The target is a DUF4265 domain-containing protein from Actinomycetes: MSSETSSAPSGGESAPAGKPERLYKVAFDLPDETAEWAHASSERLWTGKTSVQMEVQVRNTPFYMKGIAFGDIVRVRADHERRELVFEEFVSEAGHSTVRVIIKDDDAKDAIDAMLRSFECSWEIDTTGYLWAIDVPPHVDYAPMRVALLRVADEGKIGIEEGALARAHRDGLGLSESDR

The starting design is a 74-residue minibinder: MVLEALYSKENKLAYIRYKTKDGEEKYLYIMLADGEELTPEDIENADDEDEIALGPEDIEEIVEYFRKNAEVIE

Computed backbone of the complex, before any changes:
């Protein structure tokens, strides 16, 4: 018998595996200029159902779509000819930002990887290895991260795109609300 | 009456087109993981643009039809 019966196990995900949350893809149609260089008319993102019919939560970070970040709530419409759900309207943010990096020099990959770990960001890398989609969570102070990224960009080693900046991240940079 | 049933493996989405007793065509979009069976509860909670007005027998008919006939697409 053990006096430690109330202790939570320390082995990570030791609770019984629950049923995985169901996710499905929603199509985000791309503007013509973005669609051209992405070689796709739409970007499909993983989303989870919310308590509101036809509203979903974005569950990965976009490579191409602008104005959308992880955790955002969006409204969708049904497109019965395509047999899919399609992004219709932004509803609200969860405070995550989307930043994208194009690797121009392979030497930069280790530095970017280390930087993202240091700032506790998550990221996805496309099939080319050169396009990185970065999720900047709400607790990250984006100002010093942006400075670090711009330093690497000034060396010509990366390109940067700020796909969507959450309110707190914009406020930390001194940007207006209209830059959303 | 079910008119069409598809499952997209890429999108993890079940799509069902059916005709109501009034002759209207309606649509159900259901999140469904690979290998999971469609249940009556999934029909009741499906995303659609219209309020669902299906009785238990109609729901069971849709579930059975999907199980037997759904075309799997990539």
């Amino acid at each position: 018998m053990s006096s430690e019966t109330s202790s939570a196990p320390s082995g990570g995900e030791s609770a019984p595996a629950g049923k995985p949350e169901r996710l499905y893809k929603v199509a985000f149609d791309l503007p013509d200029e973005t669609a051209e260089w992405a070689h796709a008319s739409s970007e499909r993102l993983w989303t989870g159902k919310t308590s509101v019919q036809m509203e979903v939560q974005v569950r990965n970070t976009p490579f191409y779509m602008k104005g959308i970040a992880f955790g955002d709530i969006v409204r969708v419409r049904a497109d019965h000819e395509r047999r899919e759900l399609v992004f219709e309207e932004f509803v609200s943010e969860a405070g995550h930002s989307t930043v994208r990096v194009i690797i121009k020099d392979d030497d930069a990959k280790d530095a970017i990887d280390a930087m993202l770990r240091s700032f506790e960001c998550s990221w996805e890398i496309d099939t080319t290895g050169y396009l990185w989609a970065i999720d900047v969570p709400p607790h990250v102070d984006y100002a010093p991260m942006r400075v670090a990224l711009l330093r690497v960009a000034d060396e010509g080693k990366i390109g940067i795109e700020e796909g969507a900046l959450a309110r707190a991240h914009r406020d930390g940079l001194g940007l207006s609300e209209s830059d959303r | 009456m079910v008119l069409e049933a598809l499952y997209s493996k890429e999108n993890k989405l079940a799509y069902i087109r059916y005709k109501t007793k009034d002759g209207e065509e309606k649509y159900l979009y259901i999140m469904l993981a690979d290998g999971e069976e469609l249940t009556p509860e999934d029909i009741e909670n499906a995303d659609d643009e219209d309020e669902i007005a299906l009785g238990p027998e109609d729901i069971e008919e849709i579930v059975e039809y999907f199980r037997k006939n759904a075309e799997v697409i990539e």

All structures and binding effects described here are computed predictions, not experimental measurements.

The site is a patch of target strands and loops where Tyr24, Trp46 and Leu85 lie among the basic Arg22, Lys25, Lys49 and Arg83. The binder rests its strands on this patch, with its Tyr29 against target Ala78, His80, Arg83, Glu84 and Leu85, while its acidic side chains pair with the positive charges.

## Variant 1: Asn11

Leucine in place of Asn11, in a binder loop, is predicted to favor complex formation. Both residues lie against target Lys25 and share a backbone hydrogen bond with it, but leucine also reaches target Arg44 and Glu84. The binder shifts, moving its Leu13 from target Tyr24 to Glu84 and Leu85. Leucine may fit well against the carbon stems of the charged side chains around it. This becomes the best design so far.

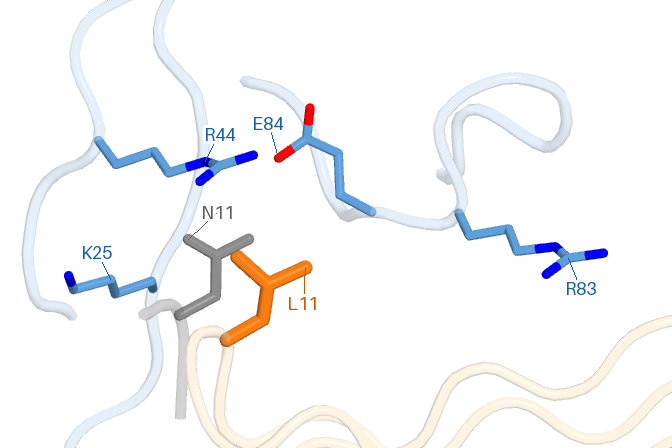
Leucine (orange) in place of binder Asn11 (gray), with target Lys25, Arg44, Arg83 and Glu84 in blue. Here and below, any dashes link polar atoms that lie close in one sampled model; the text goes by what most predictions agree on, which may be fewer bonds.

## Variant 2: Leu32

The variant with glutamate in place of Leu32 loses much of its predicted affinity and is dropped. This loop leucine only grazes target Tyr24, too little to explain the loss, and the variant cannot be placed reliably on the target. Leucine may instead support the binder's own fold.

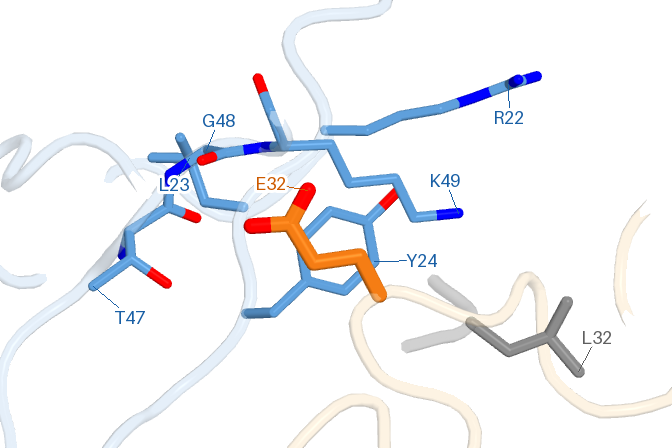
Glutamate in place of binder Leu32, overlaid on the earlier pose near target Arg22, Tyr24 and Lys49.

## Variant 3: Leu11

In this binder, glutamate in place of Leu11 sharply reduces modelled binding. Leucine lies against target Lys25, Arg44 and Glu84, whereas glutamate yields no trustworthy complex. Despite the basic neighbors, a carboxylate may be repelled by target Glu84 or be costly to strip of water. Leucine stays.

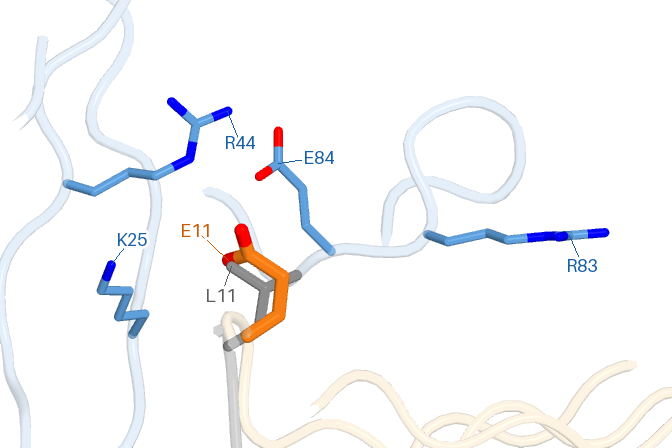
Glutamate in place of binder Leu11, with target Lys25, Arg44, Arg83 and Glu84.

## Variant 4: Glu10 and Val72

Aspartate in place of Glu10, with isoleucine in place of Val72, is expected to leave complex formation about the same. In the binder's loop, aspartate turns a glancing contact with target Lys25 into a salt bridge, while strand position 72 makes no lasting contact either way. The pose shifts, and binder Leu11 loses target Arg44 and Glu84, so gains and losses may cancel. Neither edit is kept.

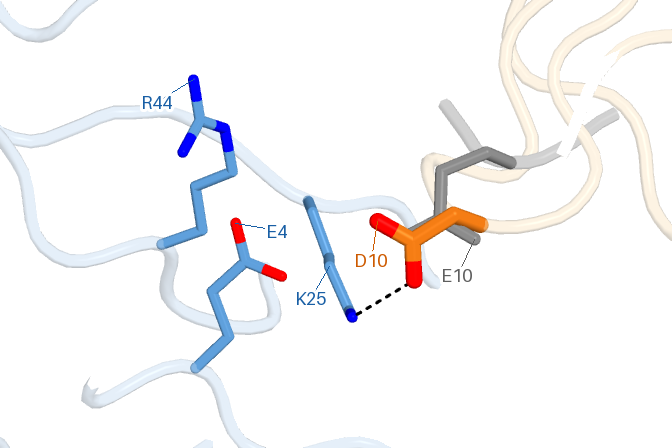
Aspartate in place of binder Glu10, with target Lys25 and Arg44.

## Variant 5: Asp48

The variant with serine in place of Asp48 gains predicted affinity. The aspartate has no steady partner on the target, and serine only brushes target Gln53 and Met54. The binder resettles, its Leu13 returning to target Tyr24 and its Met31 regaining a backbone hydrogen bond to target Arg22, though its Leu11 leaves target Arg44. A smaller residue may let this loop sit more comfortably. Ser48 joins Leu11 in the best design so far.

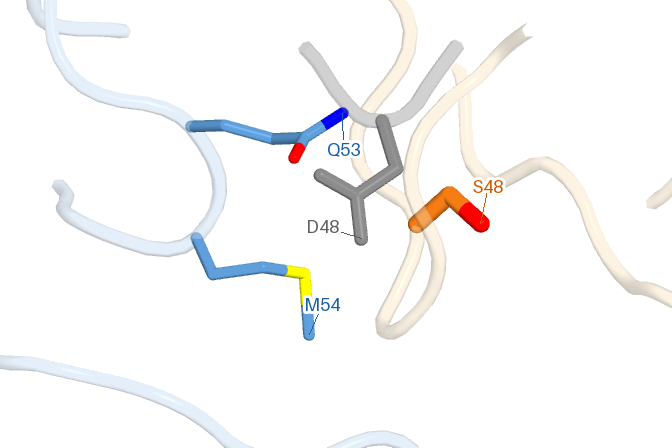
Serine in place of binder Asp48, with the old binder overlaid on the new pose beside target Gln53 and Met54.

## Variant 6: Lys12

Asparagine in place of Lys12 does not appreciably alter computed binding. Either residue, on the binder's second strand, rests against target Tyr24 and Trp46. Asparagine adds a hydrogen bond to the backbone of target Leu23, perhaps offset by the lost salt bridge between binder Glu10 and target Lys25. Lysine is retained.

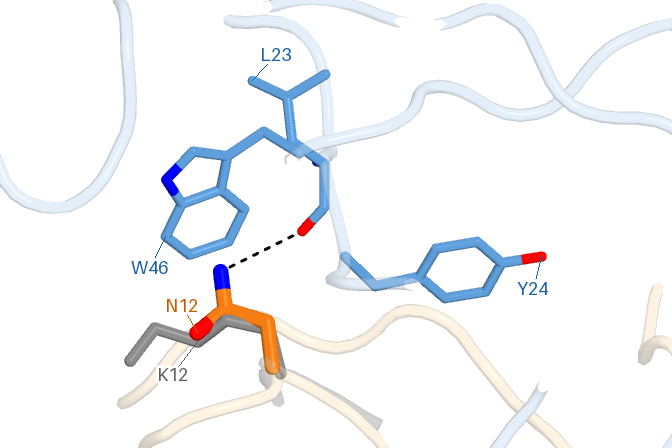
Asparagine in place of binder Lys12, with target Leu23, Tyr24 and Trp46.

## Variant 7: Leu11

Valine in place of Leu11 is predicted to disfavor complex formation. Valine keeps the backbone hydrogen bond and packing with target Lys25 and adds target Arg44, while binder Glu10 switches its salt bridge from that lysine to the arginine. These contacts do not clearly explain the loss, but valine's shorter shape, branched near the backbone, may suit the loop less well. The edit is discarded.

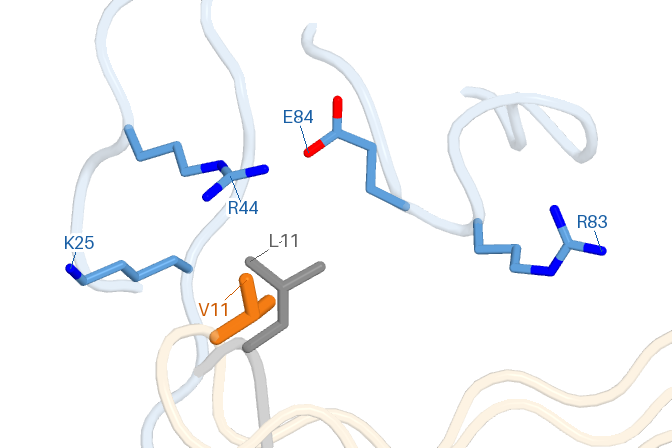
Valine in place of binder Leu11, with target Lys25, Arg44, Arg83 and Glu84.

## Variant 8: Lys12 and Tyr15

The variant with tryptophan in place of Lys12 and aspartate in place of Tyr15 suffers a large loss of predicted affinity. Originally, these strand residues cover target Tyr24 and Trp46 (the lysine) and Arg83 (the tyrosine); afterward, no dependable pose emerges. Tryptophan may crowd its neighbors, or the tyrosine ring may be missed, but the effects cannot be separated. Both edits are dropped.

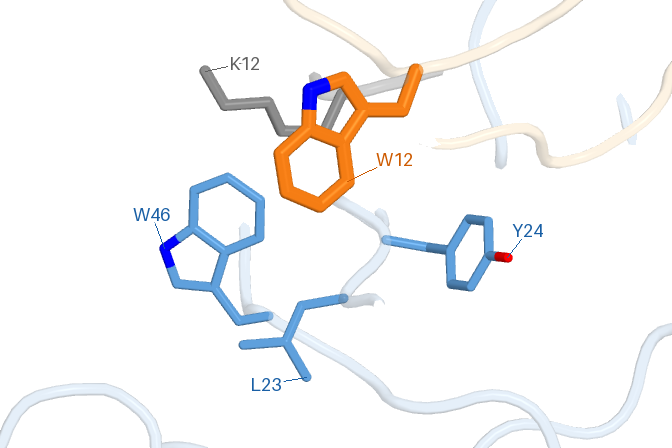
Tryptophan in place of binder Lys12, with target Leu23, Tyr24 and Trp46.

## Variant 9: Ser48

In this binder, asparagine in place of Ser48 reduces modelled binding. Both residues only skim target Gln53 and Met54, so the contacts offer no explanation. Because serine outperforms both aspartate and neutral asparagine, small size seems more important than simply removing a charge. Serine stays.

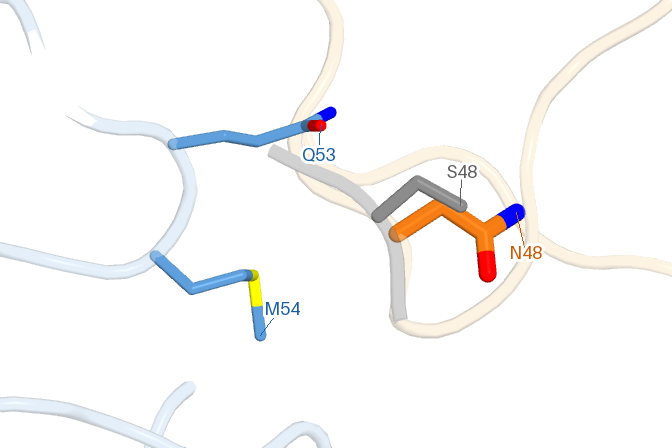
Asparagine in place of binder Ser48, with target Gln53 and Met54.

## Variant 10: Leu11

Phenylalanine in place of Leu11 is expected to strongly disfavor complex formation. It preserves the backbone hydrogen bond and packing with target Lys25 and also reaches target Arg44 and Glu84, so the contacts alone would mislead. The rigid ring may be too bulky to fit comfortably. Leucine remains in the best design so far.

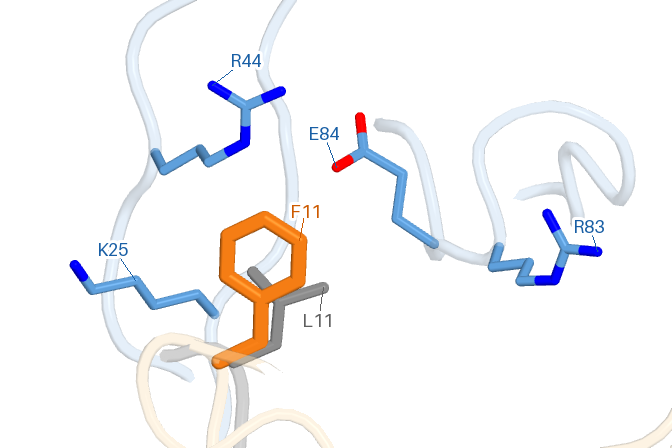
Phenylalanine in place of binder Leu11, with target Lys25, Arg44, Arg83 and Glu84.

## Variant 11: Asp42 and Ile52

The variant with asparagine in place of both Asp42 and Ile52 loses a great deal of computed affinity. Binder helix position 42 gives up its salt bridge to target Arg22, and loop position 52 its faint contact with target Gln53. The pose shifts, also costing contacts with target Tyr24 and Lys25. Either the lost charge or the lost hydrophobic side chain could be responsible, and neither edit is kept.

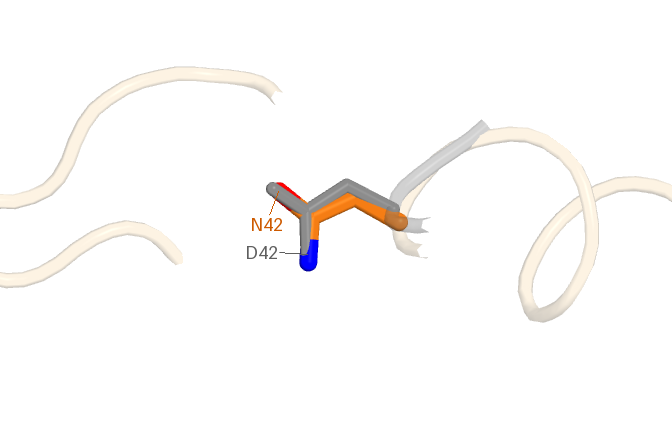
Asparagine in place of binder Asp42, with the old binder overlaid on the new pose.

## Variant 12: Tyr29

Asparagine in place of Tyr29 greatly reduces predicted binding. From the binder's third strand, tyrosine spreads over target Ala78, His80, Arg83, Glu84 and Leu85. Asparagine retains the hydrogen bond to target His80 but packs only against Ala78, which suggests that the ring's broad surface is what matters. Tyrosine stays.

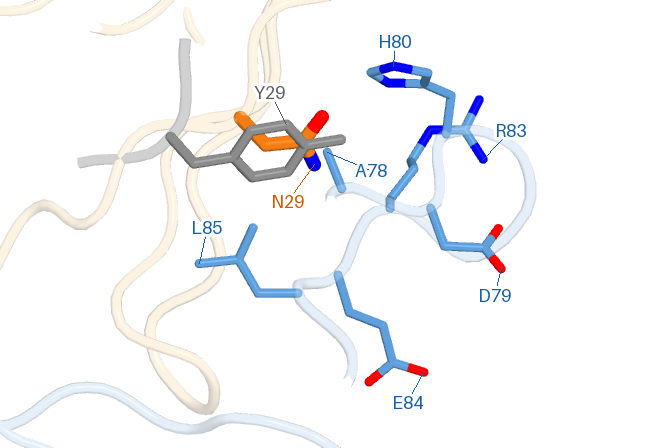
Asparagine in place of binder Tyr29, with target Ala78, His80, Arg83, Glu84 and Leu85.

## Variant 13: Lys12 and Leu13

Arginine in place of Lys12, with phenylalanine in place of Leu13, is predicted to leave complex formation essentially unaffected. Arginine covers target Tyr24 and Trp46 as lysine does, and phenylalanine keeps target Tyr24 while adding Arg83. Possibly balancing this, binder Glu10 loses its salt bridge to target Lys25, and binder Glu49 its hydrogen bond to target Ala78. The edits are not carried forward.

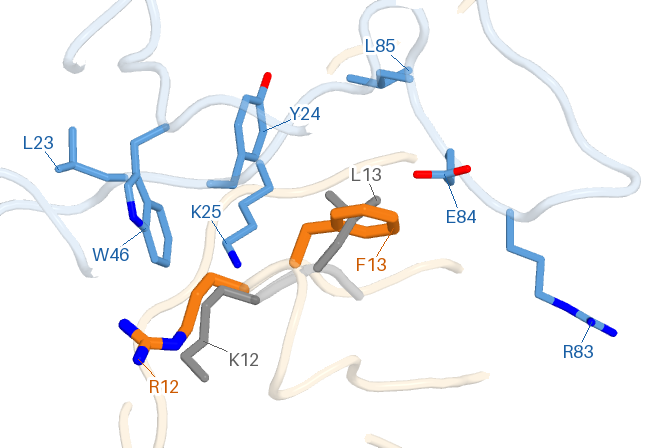
Arginine and phenylalanine in place of binder Lys12 and Leu13, with target Tyr24, Trp46 and Arg83.

## Variant 14: Glu4

The variant with asparagine in place of Glu4 loses modelled affinity. Glutamate, on the binder's first strand, forms a salt bridge with target Arg83, whereas the shorter, neutral asparagine finds no steady partner. Binder Glu49 also loses its hydrogen bond to target Ala78. The charge pair appears useful, and glutamate is retained.

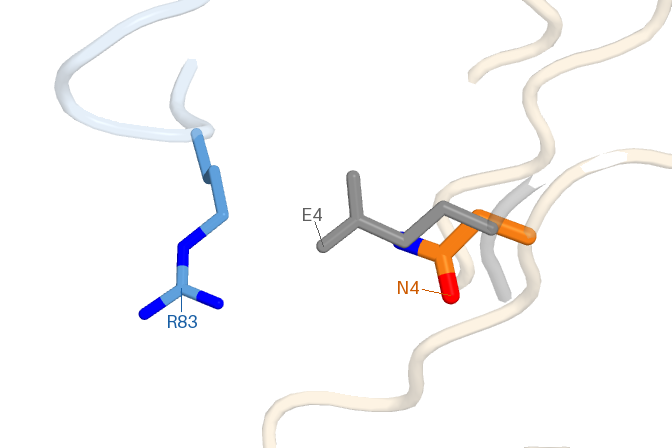
Asparagine in place of binder Glu4, with target Arg83.

## Variant 15: Met31 and Asp47

In this binder, proline in place of Met31 together with glutamate in place of Asp47 boosts predicted binding. On the third strand, proline keeps the backbone hydrogen bond to target Arg22 and still lies against Arg22 and Tyr24, but gives up target Gly48 and Lys49. In the loop, glutamate preserves the salt bridge to target Lys49 and the hydrogen bonds to target Tyr24 and the Met54 backbone, and newly reaches Leu85. Proline's stiffness or glutamate's length may help, though neither is tested alone. Both edits are kept.

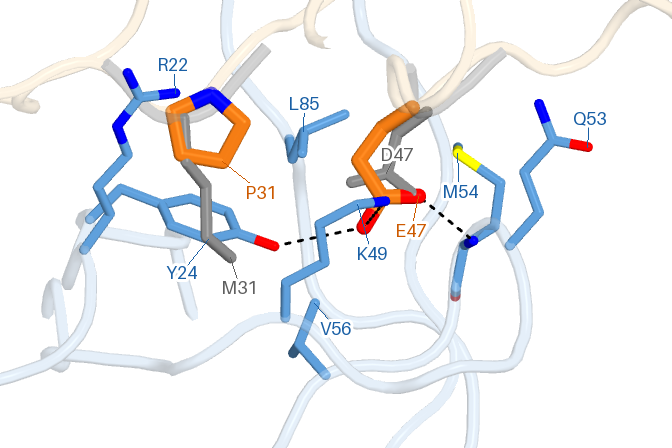
Proline and glutamate in place of binder Met31 and Asp47, with target Arg22, Tyr24, Lys49, Met54 and Leu85.

## What the target wants

The best design overall is variant 15, which carries Leu11, Pro31, Glu47 and Ser48. It is predicted to bind far better than the starting design, with a confidently modelled interface.

Its sequence is: MVLEALYSKELKLAYIRYKTKDGEEKYLYIPLADGEELTPEDIENAESEDEIALGPEDIEEIVEYFRKNAEVIE

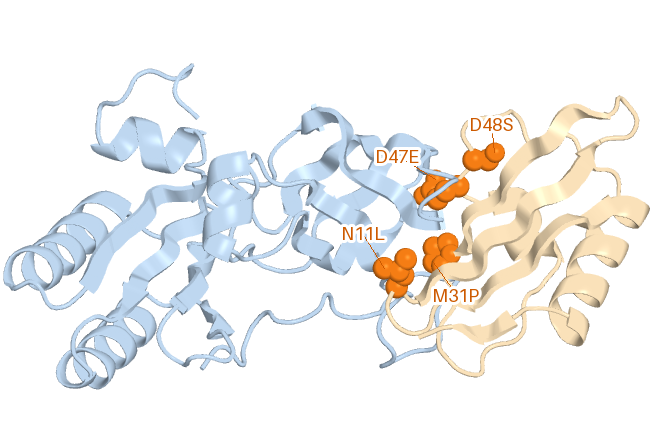
The final complex, with the target pale blue, the binder pale orange and the side chains that differ from the start as orange spheres.

The predictions favor a broad aromatic side chain at binder position 29, where tyrosine spans the target surface around His80 and Leu85. At binder position 11, beside target Lys25, they favor leucine over asparagine, glutamate, valine and phenylalanine, suggesting that shape matters along with hydrophobicity. They also prefer a small serine at position 48, and Pro31 and Glu47 as a pair.

Around these, the favored design meets the target's positive charges with acids: binder Glu4 with target Arg83, Glu10 with Lys25, Glu36 and Asp42 with Arg22, and Glu47 with Lys49. Of these charges, only that of Glu4 is removed in isolation. Binder positions 10, 12 and 13 tolerate some substitutions without benefit.

The predictions argue against shrinking binder Tyr29, neutralizing Glu4 or putting an acid in place of Leu11 or Leu32. They also disfavor Trp12 combined with Asp15, and Asn42 combined with Asn52. Above all, they appear to reward side chains that fit their position more than those that merely touch more of the target.